A nanobody against a viral tail protein, mutation by mutation

The starting design is a nanobody of 124 residues that lays its binding loops across several strands of its target, a tail protein from a viral metagenome. All structures and binding effects here are predictions, not measurements, and they may be mistaken.

The target, possibly one domain of the full protein, is: MAEGSVTVTTAATLIVAANPGREELVIESDTAFLWGITSSLATTNGINLAANDMLIFSTDARSYKGPVYGIVGSSTAHVHYVEILRQ

The starting design is: QVQLQESGGGLVQAGGSLKLSCTASGLTRYLFTMGWFRQIARKKREFVASITRGGGSTNYLDSVKGRFIISRDDAKNTLYLQMNSLKPEDTAVYYCAAGRGIRAENFEKNAAYWGQGTQVTVSS

Residues are numbered sequentially along each chain, not by an antibody scheme. Most of the contact comes from the binder's third loop, CDR3. Its I102 lies against target V26, I27, E28, H80, Y81 and V82, and hydrogen bonds to E28 through its backbone. Binder R103 rests on target E28 and H80 and hydrogen bonds to N52, while binder N106 bonds to both E28 and N52. Binder R100 and K109 form salt bridges with target E24 and D53 respectively, and binder N110 touches target M54.

In CDR1, R29 pairs with target E23 and bonds to the backbone of L85, Y30 meets target E23, E24 and I84, and F32 leans on target M1 and V82. CDR2 adds R53, also against target M1.

Trial 1 is G101->K. Swapping in lysine is predicted to leave the nanobody a much weaker binder. The glycine only grazes target E28 and M54, and with lysine there the model cannot place the binder reliably. There may be too little room for a long side chain beside I102.

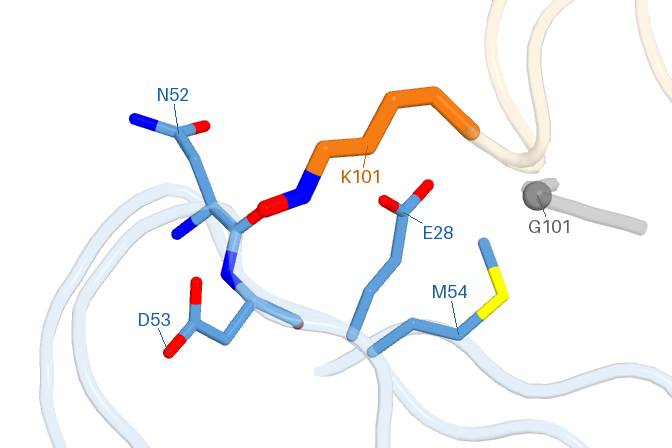
G101->K near target E28, N52, D53 and M54, with the old side chain gray, the new one orange and the target's residues blue. These views use one predicted model apiece and draw its polar contacts as dashes; some don't hold up in repeat predictions, and the text doesn't count them.

Trial 2, F32->S, is expected to impair binding severely. The phenylalanine ring covers target M1 and V82, both hydrophobic, whereas serine is small and polar. Losing that cover may matter in this design, or the loop may change shape, but the variant yields no dependable structure to settle the cause.

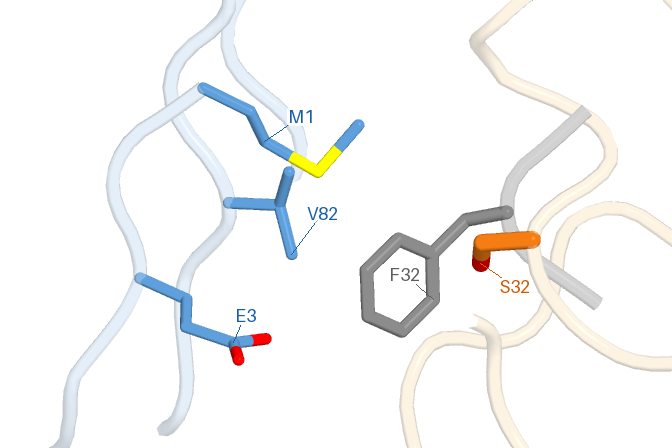
F32->S beside target M1, E3 and V82.

In trial 3, the N110->H variant should, as modelled, bind far more tightly than the starting design. Asparagine touches only target M54. Histidine keeps that contact, extends to target D53 and hydrogen bonds to the backbone of N52. Its ring seems to suit this target loop by combining a flat packing surface with nitrogens that can hydrogen bond. H110 is carried forward in the best design so far.

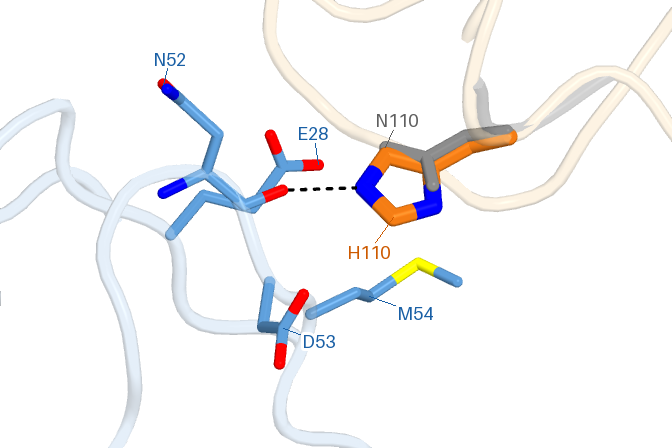
N110->H with target E28, N52, D53 and M54.

Trial 4 is R103->W, which, from what the model predicts, likely diminishes binding sharply. Arginine lies along target E28 and H80, and the tryptophan variant finds no convincing position on the target. A rigid, uncharged ring is plausibly a poor substitute for a flexible, positive side chain next to a glutamate.

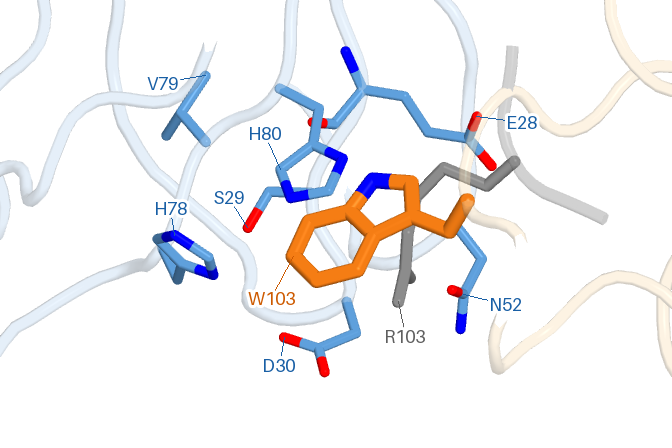
R103->W among target E28, D30, N52 and H80.

Trial 5 swaps in valine, R103->V, and is expected to give a much weaker binder. Valine still touches target H80 and bonds to E28 through its backbone, but the packing against E28 is gone. Although binder N106 now touches E28, R29 and Y30 lose their hydrogen bonds to target L85 and E23. A short, neutral residue here appears to unsettle even CDR1.

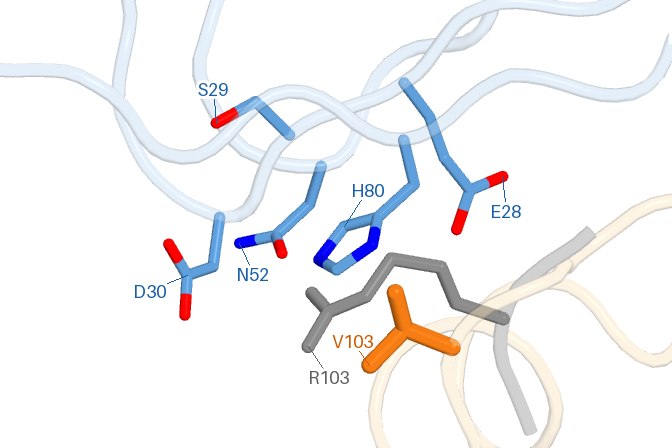
R103->V near target E28, D30, N52 and H80.

Trial 6, N106->S, is predicted to improve binding. Asparagine hydrogen bonds to target E28 and N52, and serine keeps only the bond to E28. Binder R103, however, gains a hydrogen bond to target N52, a backbone bond to E28 and contact with D30. The smaller residue may give the arginine room to settle, so a mutation has to be read together with its neighbors. S106 joins H110 in the best design so far.

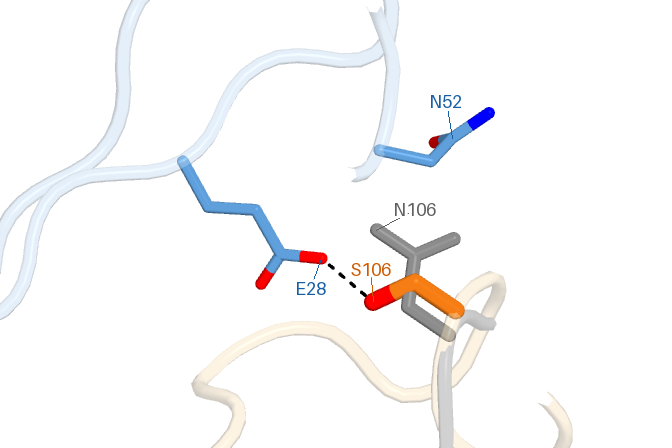
N106->S beside target E28 and N52.

Trial 7 combines R103->S, S106->N and H110->N. This variant is expected to bind far less tightly than the best design so far. It replaces the residues that hydrogen bond around target E28 and N52, and no trustworthy complex emerges. Two of the mutations undo earlier gains and the third removes the arginine, so the loss cannot be assigned to any one.

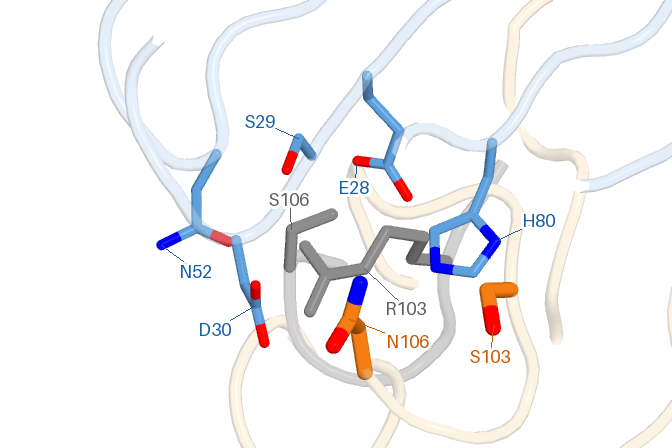
R103->S and S106->N with target E28, D30, N52 and H80.

Trial 8 is I102->G, and by the model's prediction it likely diminishes binding greatly. Isoleucine spans target V26 to E28 and H80 to V82, while glycine only brushes E28, H80 and V82. Removing the side chain presumably uncovers the hydrophobic center of the site, and glycine may also make the loop floppier.

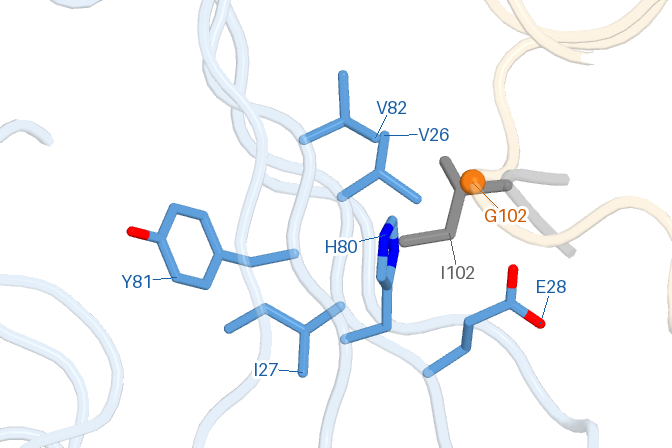
I102->G over target V26, I27, E28, H80, Y81 and V82.

In trial 9, swapping in lysine, R103->K, is predicted to leave a weaker binder. Lysine still lies against target E28 and H80, but the contact with D30 and the hydrogen bonds to E28 and N52 disappear. The loss is smaller than with valine or tryptophan. This suggests that length and positive charge do part of the job, and that arginine's broad guanidinium group adds something more.

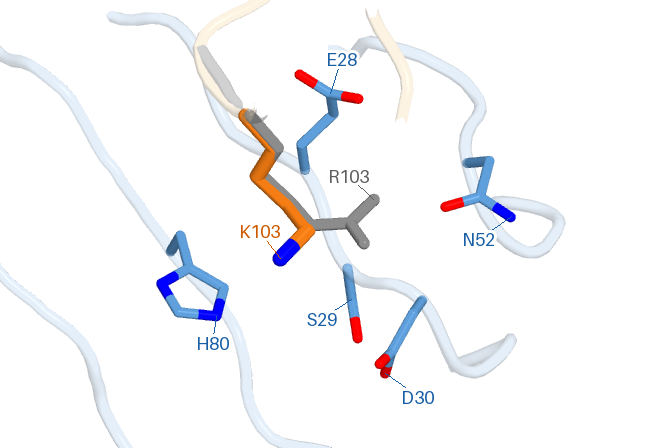
R103->K among target E28, D30, N52 and H80.

Trial 10, H110->I, is computed to impair binding badly. Histidine touches target D53 and M54 and bonds to the backbone of N52, and with isoleucine the binder's placement becomes uncertain. A branched hydrocarbon side chain cannot make that hydrogen bond, which may explain why it fares poorly even beside a methionine.

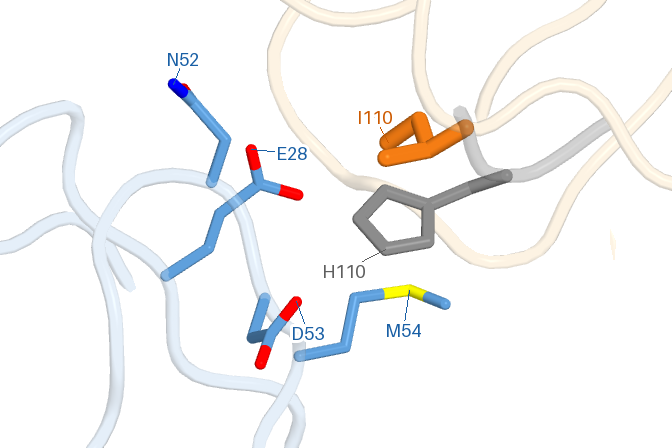
H110->I near target E28, N52, D53 and M54.

In trial 11, the H110->N variant should, as modelled, bind much less tightly than the best design so far. Asparagine retains target M54 but gives up D53 and the bond to the N52 backbone, and binder I102 loses touch with target I27. New contacts from binder R100 to target E24 and binder E105 to target N52 do not compensate. Histidine's predicted advantage thus holds with S106 present, and polarity alone seems insufficient.

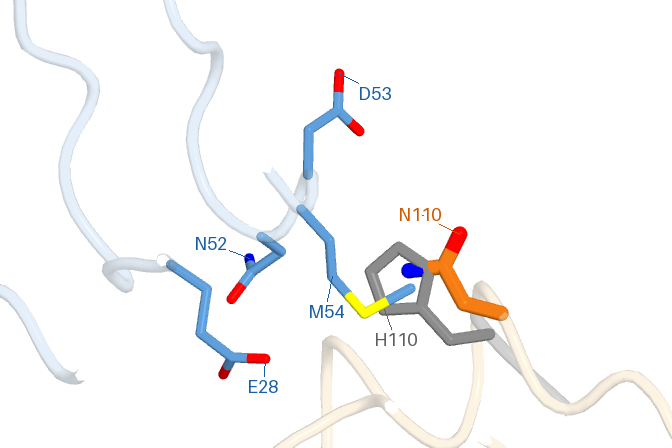
H110->N beside target E28, N52, D53 and M54.

Trial 12 is R103->T, which the model predicts is likely to diminish binding steeply. Threonine keeps only the backbone bond to target E28, losing the packing on E28, D30 and H80 and the bond to N52. Binder E105 picks up a bond to N52, while I102 again slips off target I27. As with valine, a backbone bond apparently cannot stand in for the long side chain.

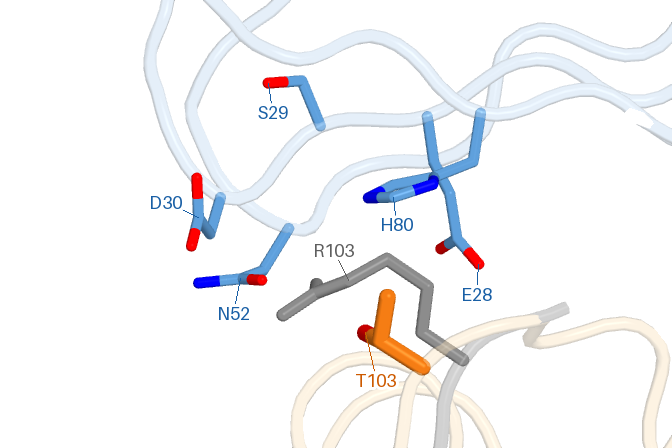
R103->T with target E28, D30, N52 and H80.

In trial 13, swapping in serine, G101->S, is expected to leave about as good a binder. Like glycine, serine scarcely meets target E28 and M54. Binder R100 gains contact with M54, and R103 loses its backbone bond to E28. The position seems to have room for a small side chain but draws no benefit from it, and G101 stays.

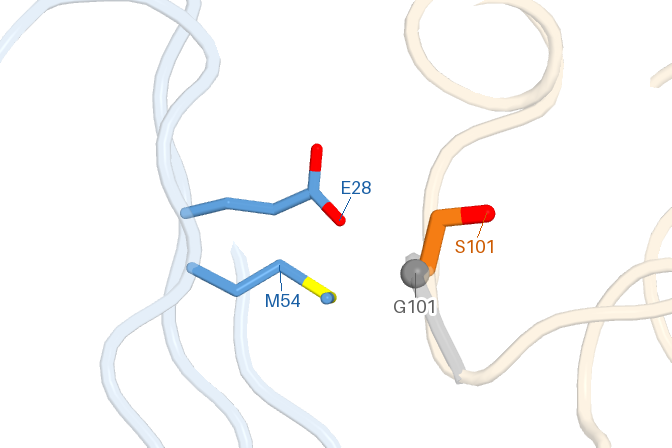
G101->S near target E28 and M54.

Trial 14, I102->W, is predicted to impair binding drastically. Isoleucine nestles against the target strands bearing V26 and V82, while the tryptophan variant cannot be positioned with confidence. Taken with the glycine result, this suggests that the patch needs a hydrophobic group of fitting size and shape.

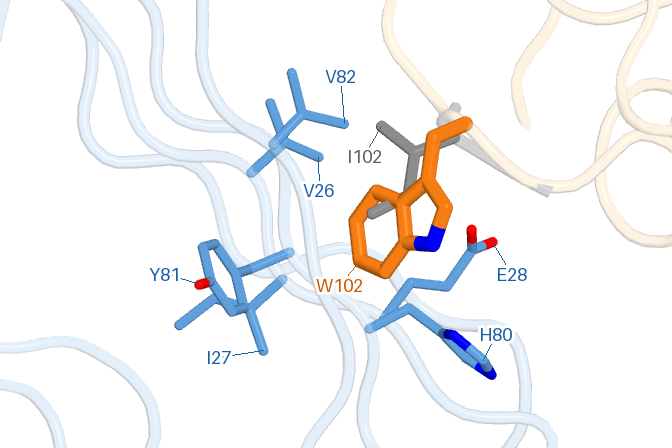
I102->W over target V26, I27, E28, H80, Y81 and V82.

Trial 15 brings together F32->L, R103->S and S106->D. The variant is expected to bind far less tightly than the best design so far. Beforehand, F32 touches target M1 and V82, and R103 and S106 both engage target E28. Afterward there is no reliable structure to read. Removing a positive charge and adding a negative one near E28 could cause repulsion, though the separate effects are unknown.

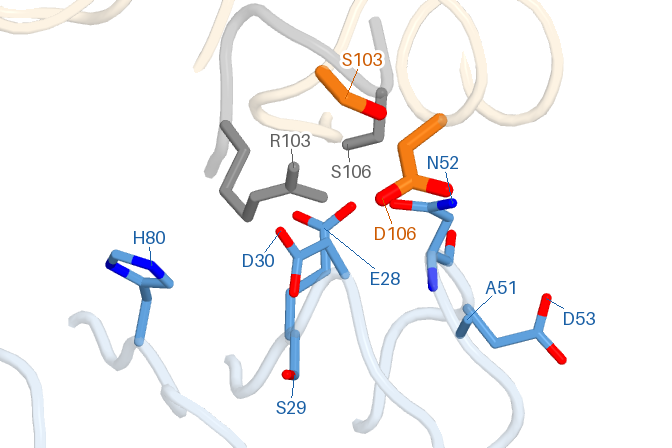
R103->S and S106->D laid onto the earlier design's pose, with target E28, D30, N52, D53 and H80.

Trial 16 makes Y30->S, F32->D and R103->L, which, from what the model predicts, likely diminish binding greatly. They remove the rings that rest on target E24, I84, M1 and V82, along with the arginine beside target E28. The resulting complex is too uncertain to interpret, and no single mutation can be blamed.

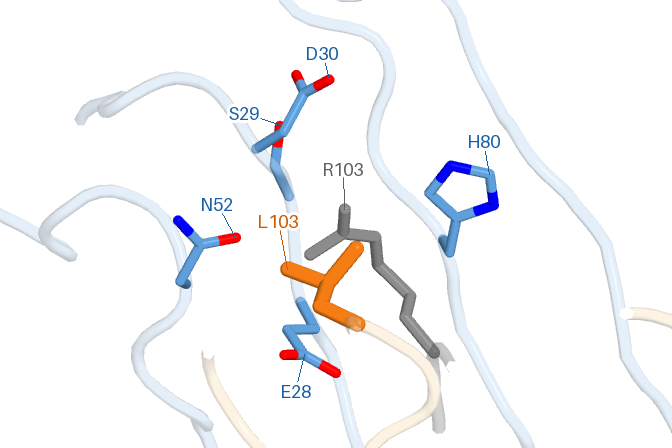
R103->L laid onto the earlier design's pose, with target E28, D30, N52 and H80.

Trial 17 swaps in tyrosine, R103->Y, and is predicted to leave a much weaker binder. Tyrosine lies against target E28, S29 and H80 and even hydrogen bonds to H80, but it loses D30 and the bonds to E28 and N52. A residue can look well seated and still fare poorly, here perhaps because it brings no positive charge to an acidic patch.

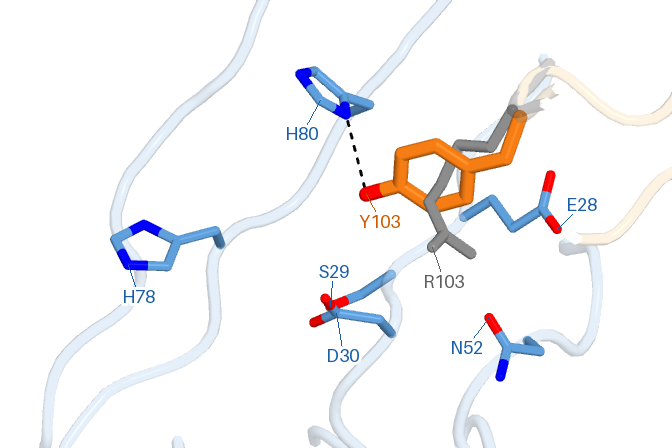
R103->Y among target E28, S29, D30, N52 and H80.

Trial 18 combines F32->N, R100->K and K109->L, and together they are expected to improve binding. K100 keeps the salt bridge with target E24 and adds packing against E24 and I56. N32 gives up the ring's packing on target M1 and V82 and only skims V26, V82 and I84. L109 loses the salt bridge with target D53 and hardly reaches N52, and binder R103 loses its backbone bond to target E28. The lysine's closer fit may help, but the contacts do not fully explain the gain, and none of these mutations is tested alone. Nor do they show why N32 is tolerated here when S32 is not in trial 2. All three are kept.

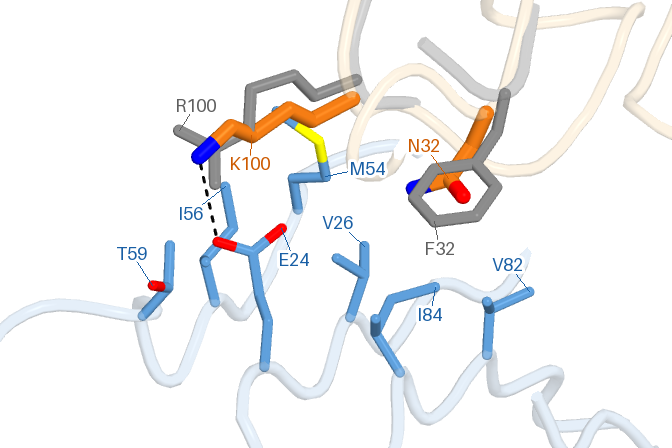
R100->K and F32->N with target E24, V26, I56, V82 and I84.

The best design overall carries F32->N, R100->K, N106->S, K109->L and N110->H. It is predicted to bind far better than the starting design, with a confidently modelled interface.

Its sequence is: QVQLQESGGGLVQAGGSLKLSCTASGLTRYLNTMGWFRQIARKKREFVASITRGGGSTNYLDSVKGRFIISRDDAKNTLYLQMNSLKPEDTAVYYCAAGKGIRAESFELHAAYWGQGTQVTVSS

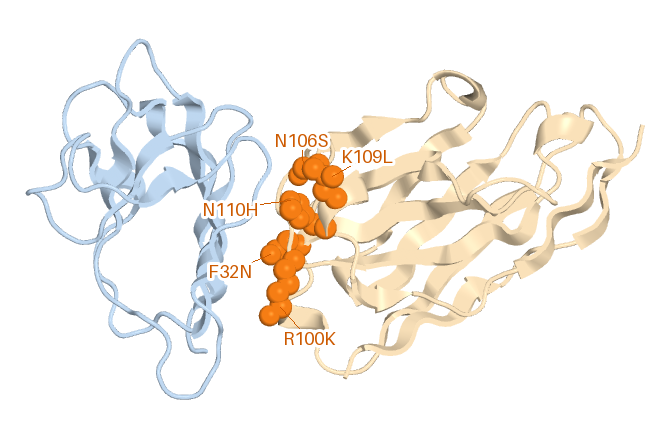
The whole final complex, with the target pale blue, the binder pale orange and the side chains that differ from the start as orange spheres.

For this target, the predictions favor a binder built around three CDR3 positions. At 102 they favor isoleucine, a medium-sized hydrophobic residue lying across the target strands at V26 and V82. At 103 they favor arginine, long and positive beside target E28 and D30 and able to bond to N52, with even lysine falling short. At 110 they favor histidine, which covers target D53 and M54 while bonding to the N52 backbone.

Around that core, the favored binder has a small hydrogen-bonding serine at 106, glycine or serine at 101, and a positive residue at 100 facing target E24. Binder R29 and Y30 remain against target E23 and I84, although neither is tested alone. The ring at binder position 32 and the salt bridge from 109 appear dispensable, at least in the combination that includes K100. The predictions argue against lysine at 101, glycine or tryptophan at 102, uncharged residues at 103, isoleucine or asparagine at 110, and serine alone at 32.